The target was the bacterial alkylphosphonate utilization protein PhnA: MLRAFFYNGAHFPSQQDPIMSNTDDNDTRTVRDSNGNPLANGDSVQLIKDLKVKGTSVTLKRGTIAKNIRLTDDDEEIECNVEKVKGLVLKTAFLKKV

The starting antibody Fv, with heavy (HC) and light (LC) chains each numbered sequentially, was: VH: EVQLVQSGAEVKKPGSSVKVSCKASGYTFISYAISWVRQAPGQGLEWMGVIILSLDLVNYAQKFQGRVTITADESTSTAYMELSSLRSEDTAVYYCARIPIVETPEGPYWGQGTLVTVSS VL: NFMLTQPHSVSESPGKTVTISCTRSSGSIGDNDVQWYQQRPGSAPTTVIYEDSNRSSGVPDRFSGSIDSSSNSASLTISGLKTEDEADYYCQSSDDSAGVFVFGGGTKLTVL

Predicted starting complex, target first:
């Protein structure tokens, strides 16, 4: 296998734009919640499990609602604010659309 | 693409301070923590501290408490590590690393390292 | 706080399988995520395994991570060993409640 994985400033072919990935209004990729329901910018989602904030004693409890989510370039994640934790990136596998 | 680009190598005298920068790009800066790790020549990795931007929280390894200061500037997406009262045994390569703060589809990402040499 | 103990060195022939252990001295290995980093001479570390068993993007599936709660340890297993796998390997874990991160001492893998 190639040791030249492009880490540490290396090129990642799928990550071209910082925030407006595959656009809000014309996206051929579908981001889906844990149940397969499509997600879009502005949706609300609910945590389906507790999530520990690493390096702290903070835990985001199952059932917590995150409003006004933002899609990213990765169809397995979204960005949102959850309680006092700002700019959090969450796996869609931990979420259900509400 | 994710990038962490660190400032260039430095040569310092004992008793002085060094401030290493780590400029992030290709992701939302506040969404991840920045950890600082050093490696003396021929030695292993040694954790120094972490800044958790989304909670405005900084933790330091006990060994460095009182000598290290970790900060960040959100407007430039840059983290900083300052180590004071330098000694020859502080000669090392200093790394920043992007650390996920919850279970996430991506693991840690490392900067290229900054050699700091402390000599008289 | 706690220590992560790794063997100082391991060696094995190309095509074979090697396992590198990482034993936690206190607290449960299973309560905090384990990462594995690869470092070649003169280079920055790169992430091979994160969150116990997930491979970083581009890492071949012959690299795997596992947890053994009974021995309070993590393992990195590299099958189909290649000469380019020769590197130092570090495990890392944490005590999240204390906000502390700890690296193992590192293991030099030699491919004979």
């Amino acid at each position: 296998m190639l040791r030249a994985f492009f880490y540490n400033g290396a090129h990642f072919p799928s990550q071209q734009d910082p925030i407006m990935s595959n656009t809000d209004d014309n996206d051929t990729r579908t981001v889906r919640d844990s149940n397969g329901n499509p997600l879009a910018n502005g949706d609300s989602v609910q945590l389906i499990k507790d999530l520990k904030v690493k390096g702290t004693s903070v835990t985001l409890k199952r059932g917590t609602i995150a409003k006004n989510i933002r899609l990213t370039d990765d169809d397995e994640e979204i960005e949102c604010n959850v309680e006092k934790v700002k700019g959090l990136v969450l796996k869609t596998a931990f979420l259900k659309k509400v | 693409e994710v990038q962490l680009v660190q400032s260039g190598a430095e040569v310092k005298k004992p008793g002085s301070s060094v401030k290493v920068s780590c400029k992030a790009s290709g992701y939302t800066f506040i969404s991840y923590a920045i950890s600082w790790v050093r490696q003396a020549p021929g030695q292993g990795l040694e954790w120094m501290g972490v800044i958790i931007l989304s909670l405005d929280l900084v933790n330091y390894a006990q060994k460095f408490q009182g000598r290290v200061t970790i900060t960040a500037d959100e407007s430039t997406s840059t983290a900083y590590m300052e180590l004071s009262s330098l000694r020859s045994e502080d000669t090392a390569v200093y790394y920043c690393a992007r650390i996920p703060i919850v279970e996430t589809p991506e693991g840690p990402y490392w900067g290229q390292g900054t050699l700091v040499t402390v000599s008289s | 706080n706690f220590m992560l103990t790794q063997p100082h060195s391991v060696s094995e022939s190309p095509g074979k399988t090697v396992t590198i252990s990482c034993t936690r001295s206190s607290g449960s290995i299973g309560d905090n995520d384990v990462q594995w980093y690869q470092q070649r001479p003169g280079s920055a570390p790169t992430t091979v395994i994160y969150e116990d068993s997930n491979r970083s993007s581009g890492v071949p599936d012959r690299f795997s991570g596992s947890i053994d709660s009974s021995s309070n340890s993590a393992s990195l297993t590299i099958s189909g060993l290649k000469t380019e796998d020769e590197a130092d390997y570090y495990c890392q874990s944490s005590d999240d409640s204390a906000g502390v991160f700890v690296f193992g001492g590192g293991t030099k893998l030699t491919v004979l």

Nothing here was measured; every structure and outcome is a computed prediction.

Round 1 combined HC Leu55Tyr, HC Val102Asp and LC Asp33Tyr, and was predicted to bind far worse than the start. Originally, HC Leu55 lay against target Lys84 and Val85, HC Val102 met target Val53 and Leu88, and LC Asp33 formed a salt bridge with target Lys54. The variant could not be placed reliably, but burying a carboxylate and removing a charge pair were plausible costs.

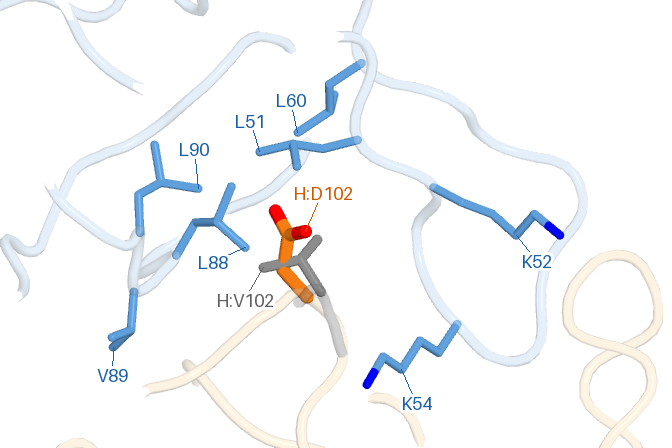
HC Val102Asp, overlaid on the earlier pose, with the old side chain gray, the new one orange and target residues including Leu51 and Leu88 blue. In every panel, a dashed line is a polar contact in that particular model; the description keeps to bonds found in a majority of the models.

In round 2, HC Pro100Gln, Val102Lys and Thr104Glu greatly underperformed in silico. HC Pro100 and Thr104 had only grazed the target, so suspicion fell on putting a charge, now positive, beside hydrophobic target Val53 and Leu88. No dependable pose emerged to check this.

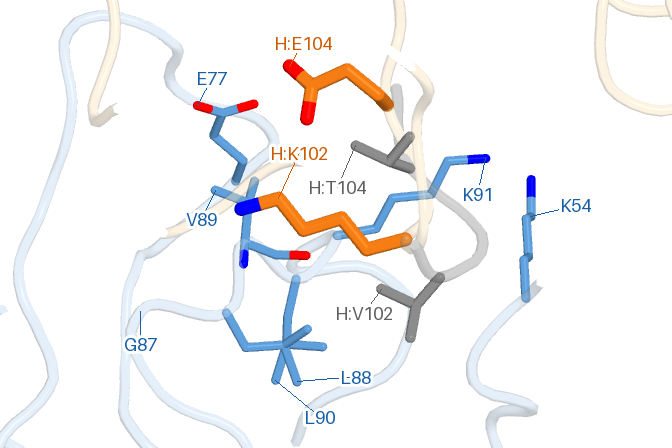
HC Val102Lys and Thr104Glu, overlaid on the earlier pose, near target Leu88, Val89 and Lys91.

Round 3 tried HC Ser54Arg with LC Asn32Tyr and Asp33Leu, and was expected to reduce affinity sharply. The binding geometry became uncertain. Leucine could not replace the LC Asp33 salt bridge to target Lys54, and arginine may have been repelled by target Lys84 and Lys86, which the serine had brushed.

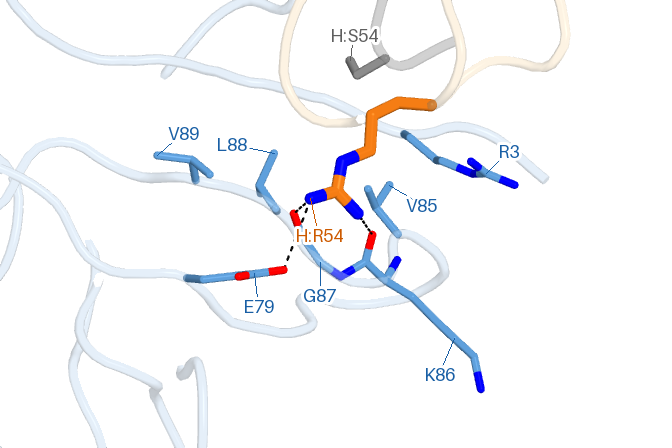
HC Ser54Arg near target Val85, Lys86 and Gly87.

HC Leu55Asp and Val102Ala, in round 4, were predicted to impair binding severely. Again there was no trustworthy pose. Both removed nonpolar surface, which presumably weakened packing against target Val85 at one site and target Val53 and Leu88 at the other.

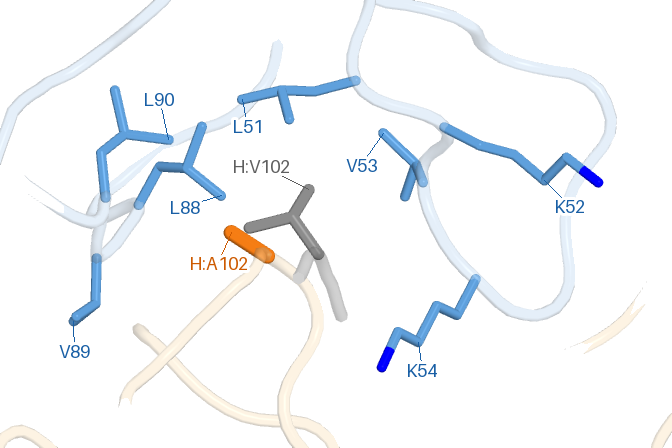
HC Val102Ala, overlaid on the earlier pose, near target Leu51, Val53 and Leu88.

Round 5 brought HC Ser31Arg, HC Leu55His and LC Asn54Ser, and was far inferior by the score. HC Ser31 had hydrogen-bonded to the target Gly87 backbone, a close approach that might not accommodate arginine, while histidine made the HC Leu55 packing site more polar. LC Asn54 had only skimmed target Lys91. Without a reliable pose, the cause stayed unresolved.

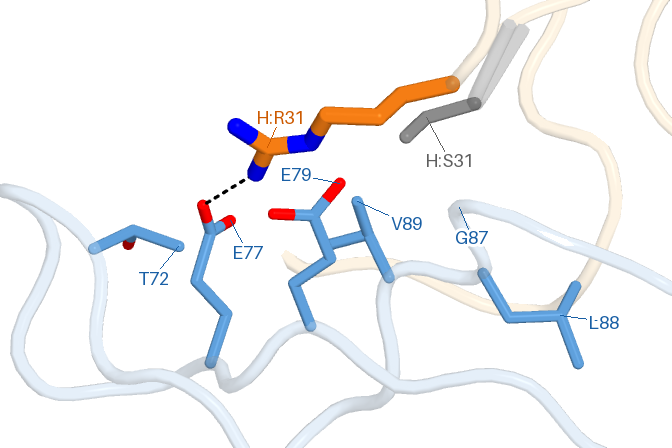
HC Ser31Arg near target Glu77, Glu79 and Gly87.

Round 6 paired HC Gly26Ala with LC Asp96Glu and was predicted to bind worse. HC position 26 made no lasting contact either way. LC Glu96 kept the salt bridge to target Lys52 but lost aspartate's hydrogen bonds to the target Gly55 and Thr56 backbone, and the binder shifted. Side-chain length therefore seemed to matter alongside charge.

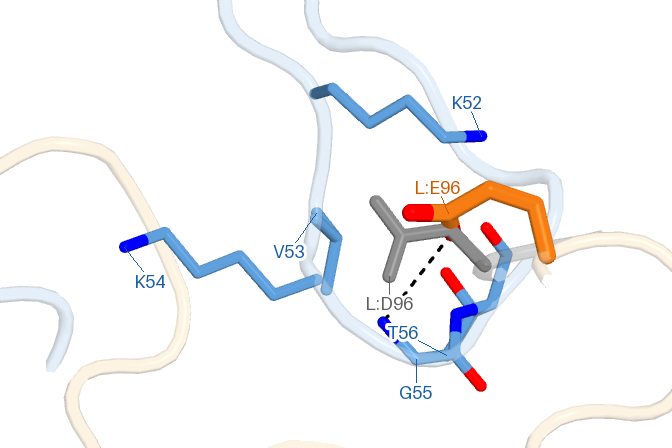
LC Asp96Glu near target Lys52, Gly55 and Thr56.

With LC Ser56Tyr and Gly99His, round 7 underperformed in silico. LC position 56 stayed out of steady contact, while LC His99 pressed against target Gly55 and Thr56, where glycine had made little contact. The pose moved, suggesting that the added bulk displaced the binder.

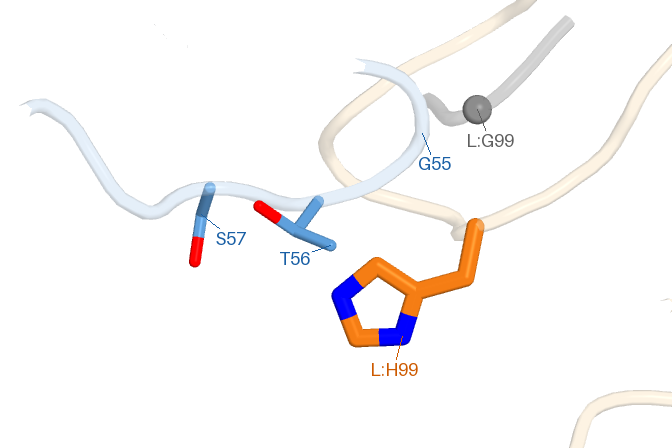
LC Gly99His near target Gly55, Thr56 and Ser57.

Round 8 introduced HC Ile101Leu and LC Ser94Tyr, was predicted to improve binding, and replaced the start as the incumbent. Leucine preserved isoleucine's backbone hydrogen bond with target Lys54 and its packing against target Leu88. Tyrosine reached target Lys54 and Gly55, where serine had made no steady contact, and LC Asp96 gave up its packing there. HC Pro100 also settled against target Lys54, and HC Val102 against target Leu51. An aromatic ring can cover a lysine's aliphatic stem well, although neither substitution was tested alone.

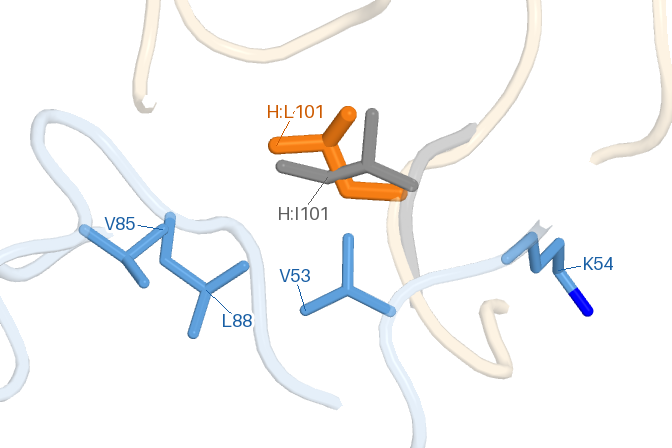
HC Ile101Leu near target Val53, Lys54 and Leu88.

In round 9, HC Ser54Tyr and LC Asp33Ile were expected to reduce affinity greatly relative to the new incumbent. Tyrosine exchanged serine's hydrogen bond to the target Lys86 backbone for contact with target Val85. Isoleucine still touched target Lys54 but could not balance its charge. Nonpolar contact apparently compensated poorly for these polar interactions.

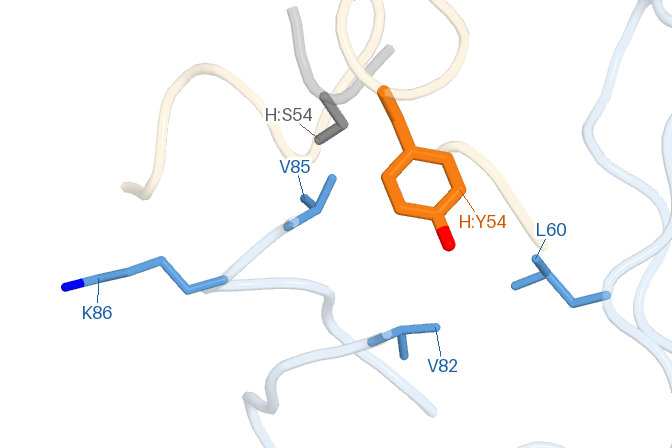
HC Ser54Tyr near target Val85 and Lys86.

Round 10, with HC Ile30Tyr, LC Asp33Met and LC Tyr94Glu, was predicted to bind much worse. HC Tyr30 rested against target Lys86 and Gly87 as isoleucine had, but LC Met33 lost hold of target Lys54. LC Glu94 touched that lysine and hydrogen-bonded to the target Gly55 backbone without supplying a replacement salt bridge. The missing charge pair was again a likely contributor.

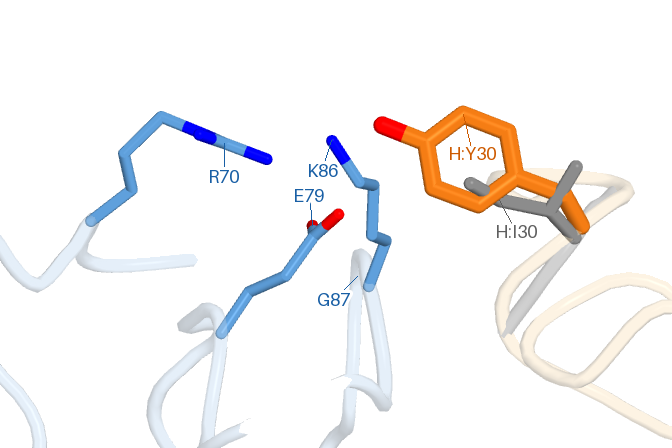
HC Ile30Tyr near target Lys86 and Gly87, with the old binder overlaid on the new pose.

Round 11 combined HC Thr28Arg and Glu106His, outperformed the incumbent in silico, and was carried forward. Arginine turned a hydrogen bond with target Glu79 into a salt bridge. HC Glu106 had sat near the like charges of target Asp74 and Glu77, whereas histidine hydrogen-bonded to both, and HC Pro105 gained contact with target Glu76 and Glu77. Both substitutions plausibly suited this acidic surface better.

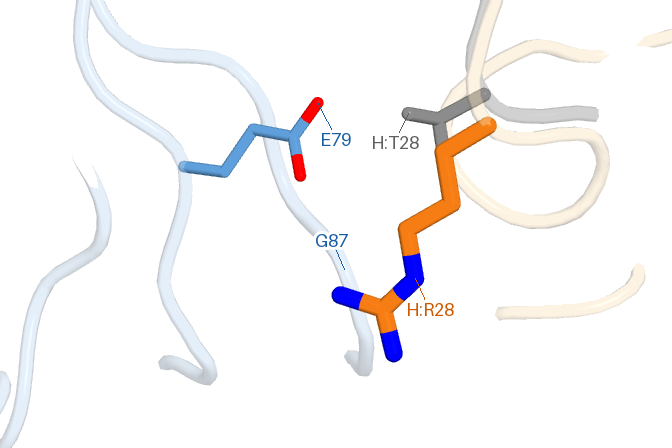
HC Thr28Arg near target Glu79 and Gly87.

HC Arg28Thr and Ile52Tyr, in round 12, left predicted binding about unchanged and were not kept. The salt bridge to target Glu79 reverted to a hydrogen bond. Tyrosine, replacing a scarcely engaged isoleucine, lay against target Val53 and Thr56 and hydrogen-bonded to the target Lys54 backbone, while HC Leu57 lost target Thr56. Gains and losses may have cancelled, or each may have been small.

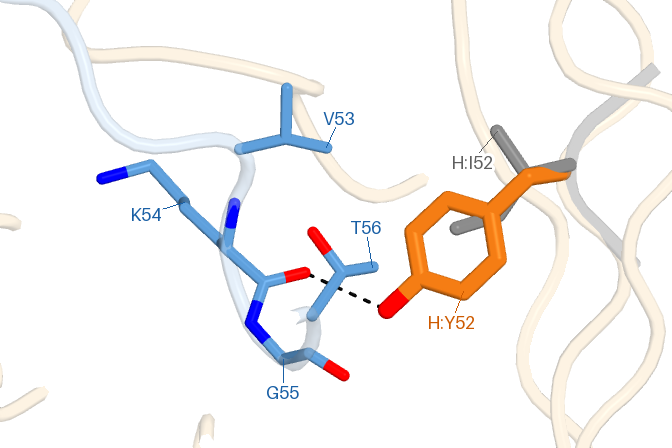
HC Ile52Tyr near target Val53, Lys54 and Thr56.

Round 13 tried HC Ser54Gly, HC Val102Thr and LC Tyr94Ala, and was inferior by the score. Glycine still bonded to the target Lys86 backbone. Threonine gained hydrogen bonds to target Lys54 and Val89 but lost valine's packing against target Leu51 and Val53, and alanine left target Lys54 and Gly55 without the tyrosine ring. The pose shifted, and the lost packing probably outweighed the new bonds.

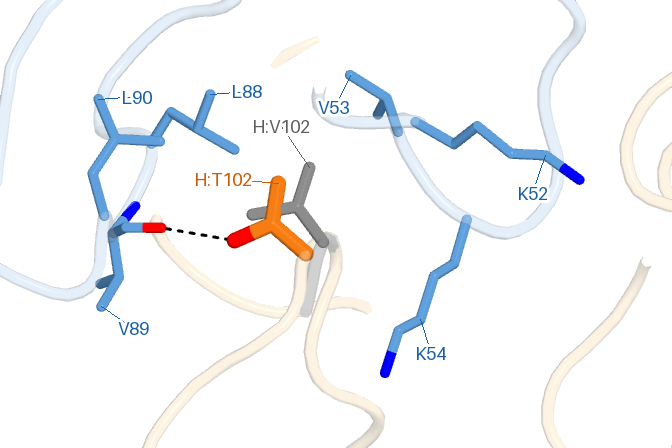
HC Val102Thr near target Val53, Leu88 and Val89, with the old binder overlaid on the new pose.

In round 14, HC Ser54Glu and LC Glu51Gln were predicted to impair binding greatly. HC Glu54 retained a hydrogen bond to the target Lys86 backbone and touched target Val85, but neutral LC Gln51 lost the salt bridge to target Lys54. HC Leu101 also parted from target Leu88. The result fitted a need for acidic partners around target Lys54, though the added glutamate could have contributed.

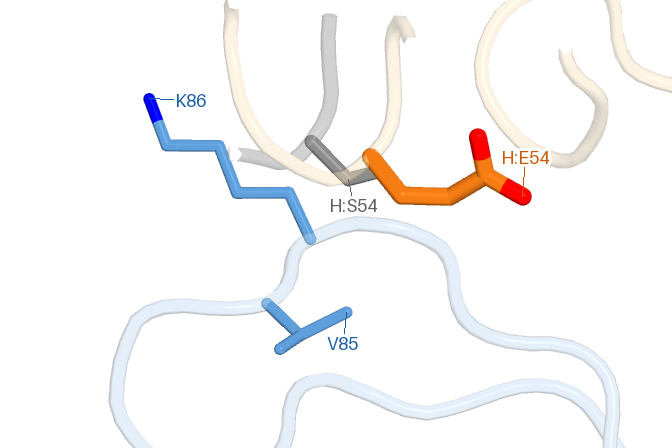
HC Ser54Glu near target Val85 and Lys86.

Round 15 brought HC Ser54Gly, Thr104Ser and Pro105Lys, was expected to enhance affinity, and became the incumbent. Lysine kept proline's contacts with target Glu76, Glu77 and Lys91 and added salt bridges to target Asp74 and Glu76, although HC His106 lost its bond to target Glu77. HC Gly54 bonded to target Lys86 backbone to backbone, and HC position 104 remained peripheral. Charge pairing was the likeliest explanation, but was not isolated.

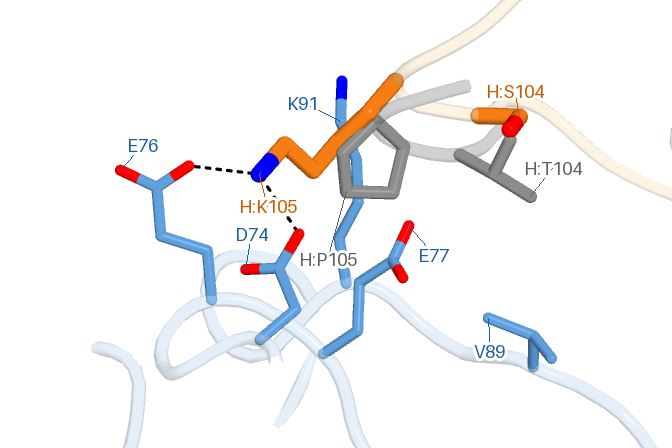
HC Pro105Lys and Thr104Ser near target Asp74, Glu76, Glu77 and Lys91.

The best design overall accumulated the substitutions of rounds 8, 11 and 15 and was predicted to bind far better than the start, with a confidently modelled interface: VH: EVQLVQSGAEVKKPGSSVKVSCKASGYRFISYAISWVRQAPGQGLEWMGVIILGLDLVNYAQKFQGRVTITADESTSTAYMELSSLRSEDTAVYYCARIPLVESKHGPYWGQGTLVTVSS VL: NFMLTQPHSVSESPGKTVTISCTRSSGSIGDNDVQWYQQRPGSAPTTVIYEDSNRSSGVPDRFSGSIDSSSNSASLTISGLKTEDEADYYCQSYDDSAGVFVFGGGTKLTVL

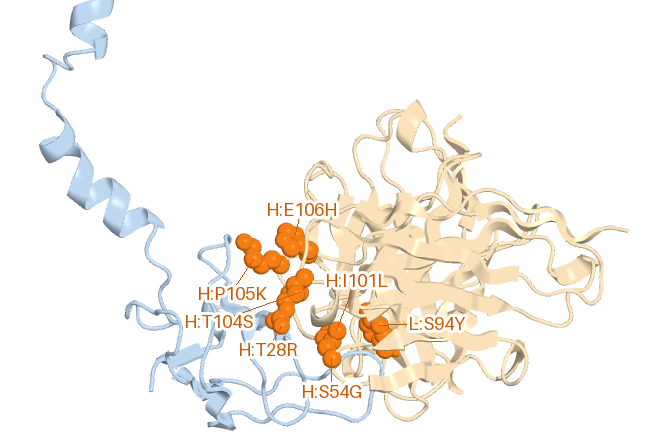
The final complex, with the target pale blue, the binder pale orange and side chains differing from the start as orange spheres.

Taken together, the predictions favored matching each patch of PhnA with complementary chemistry. Its lysines called for acids: LC Asp33 and Glu51 at target Lys54, the short LC Asp96 at target Lys52, and HC Glu103 at target Lys49. Its acidic patch suited HC Arg28 at target Glu79, HC Lys105 at target Asp74 and Glu76, and histidine over glutamate at HC position 106. Its hydrophobic Leu51, Val53, Val85 and Leu88 suited the aliphatic HC Leu55, Leu101 and Val102. Aromatic LC Tyr94 covered target Lys54 and Gly55, while small residues at HC positions 31 and 54 bonded to the target backbone.

The predictions disfavored variants that neutralized the acids around target Lys54, made HC position 102 charged, polar or smaller, replaced HC Leu55, or enlarged HC positions 31 and 54 or LC positions 96 and 99. Because every round changed several residues, each single-position preference remained an inference.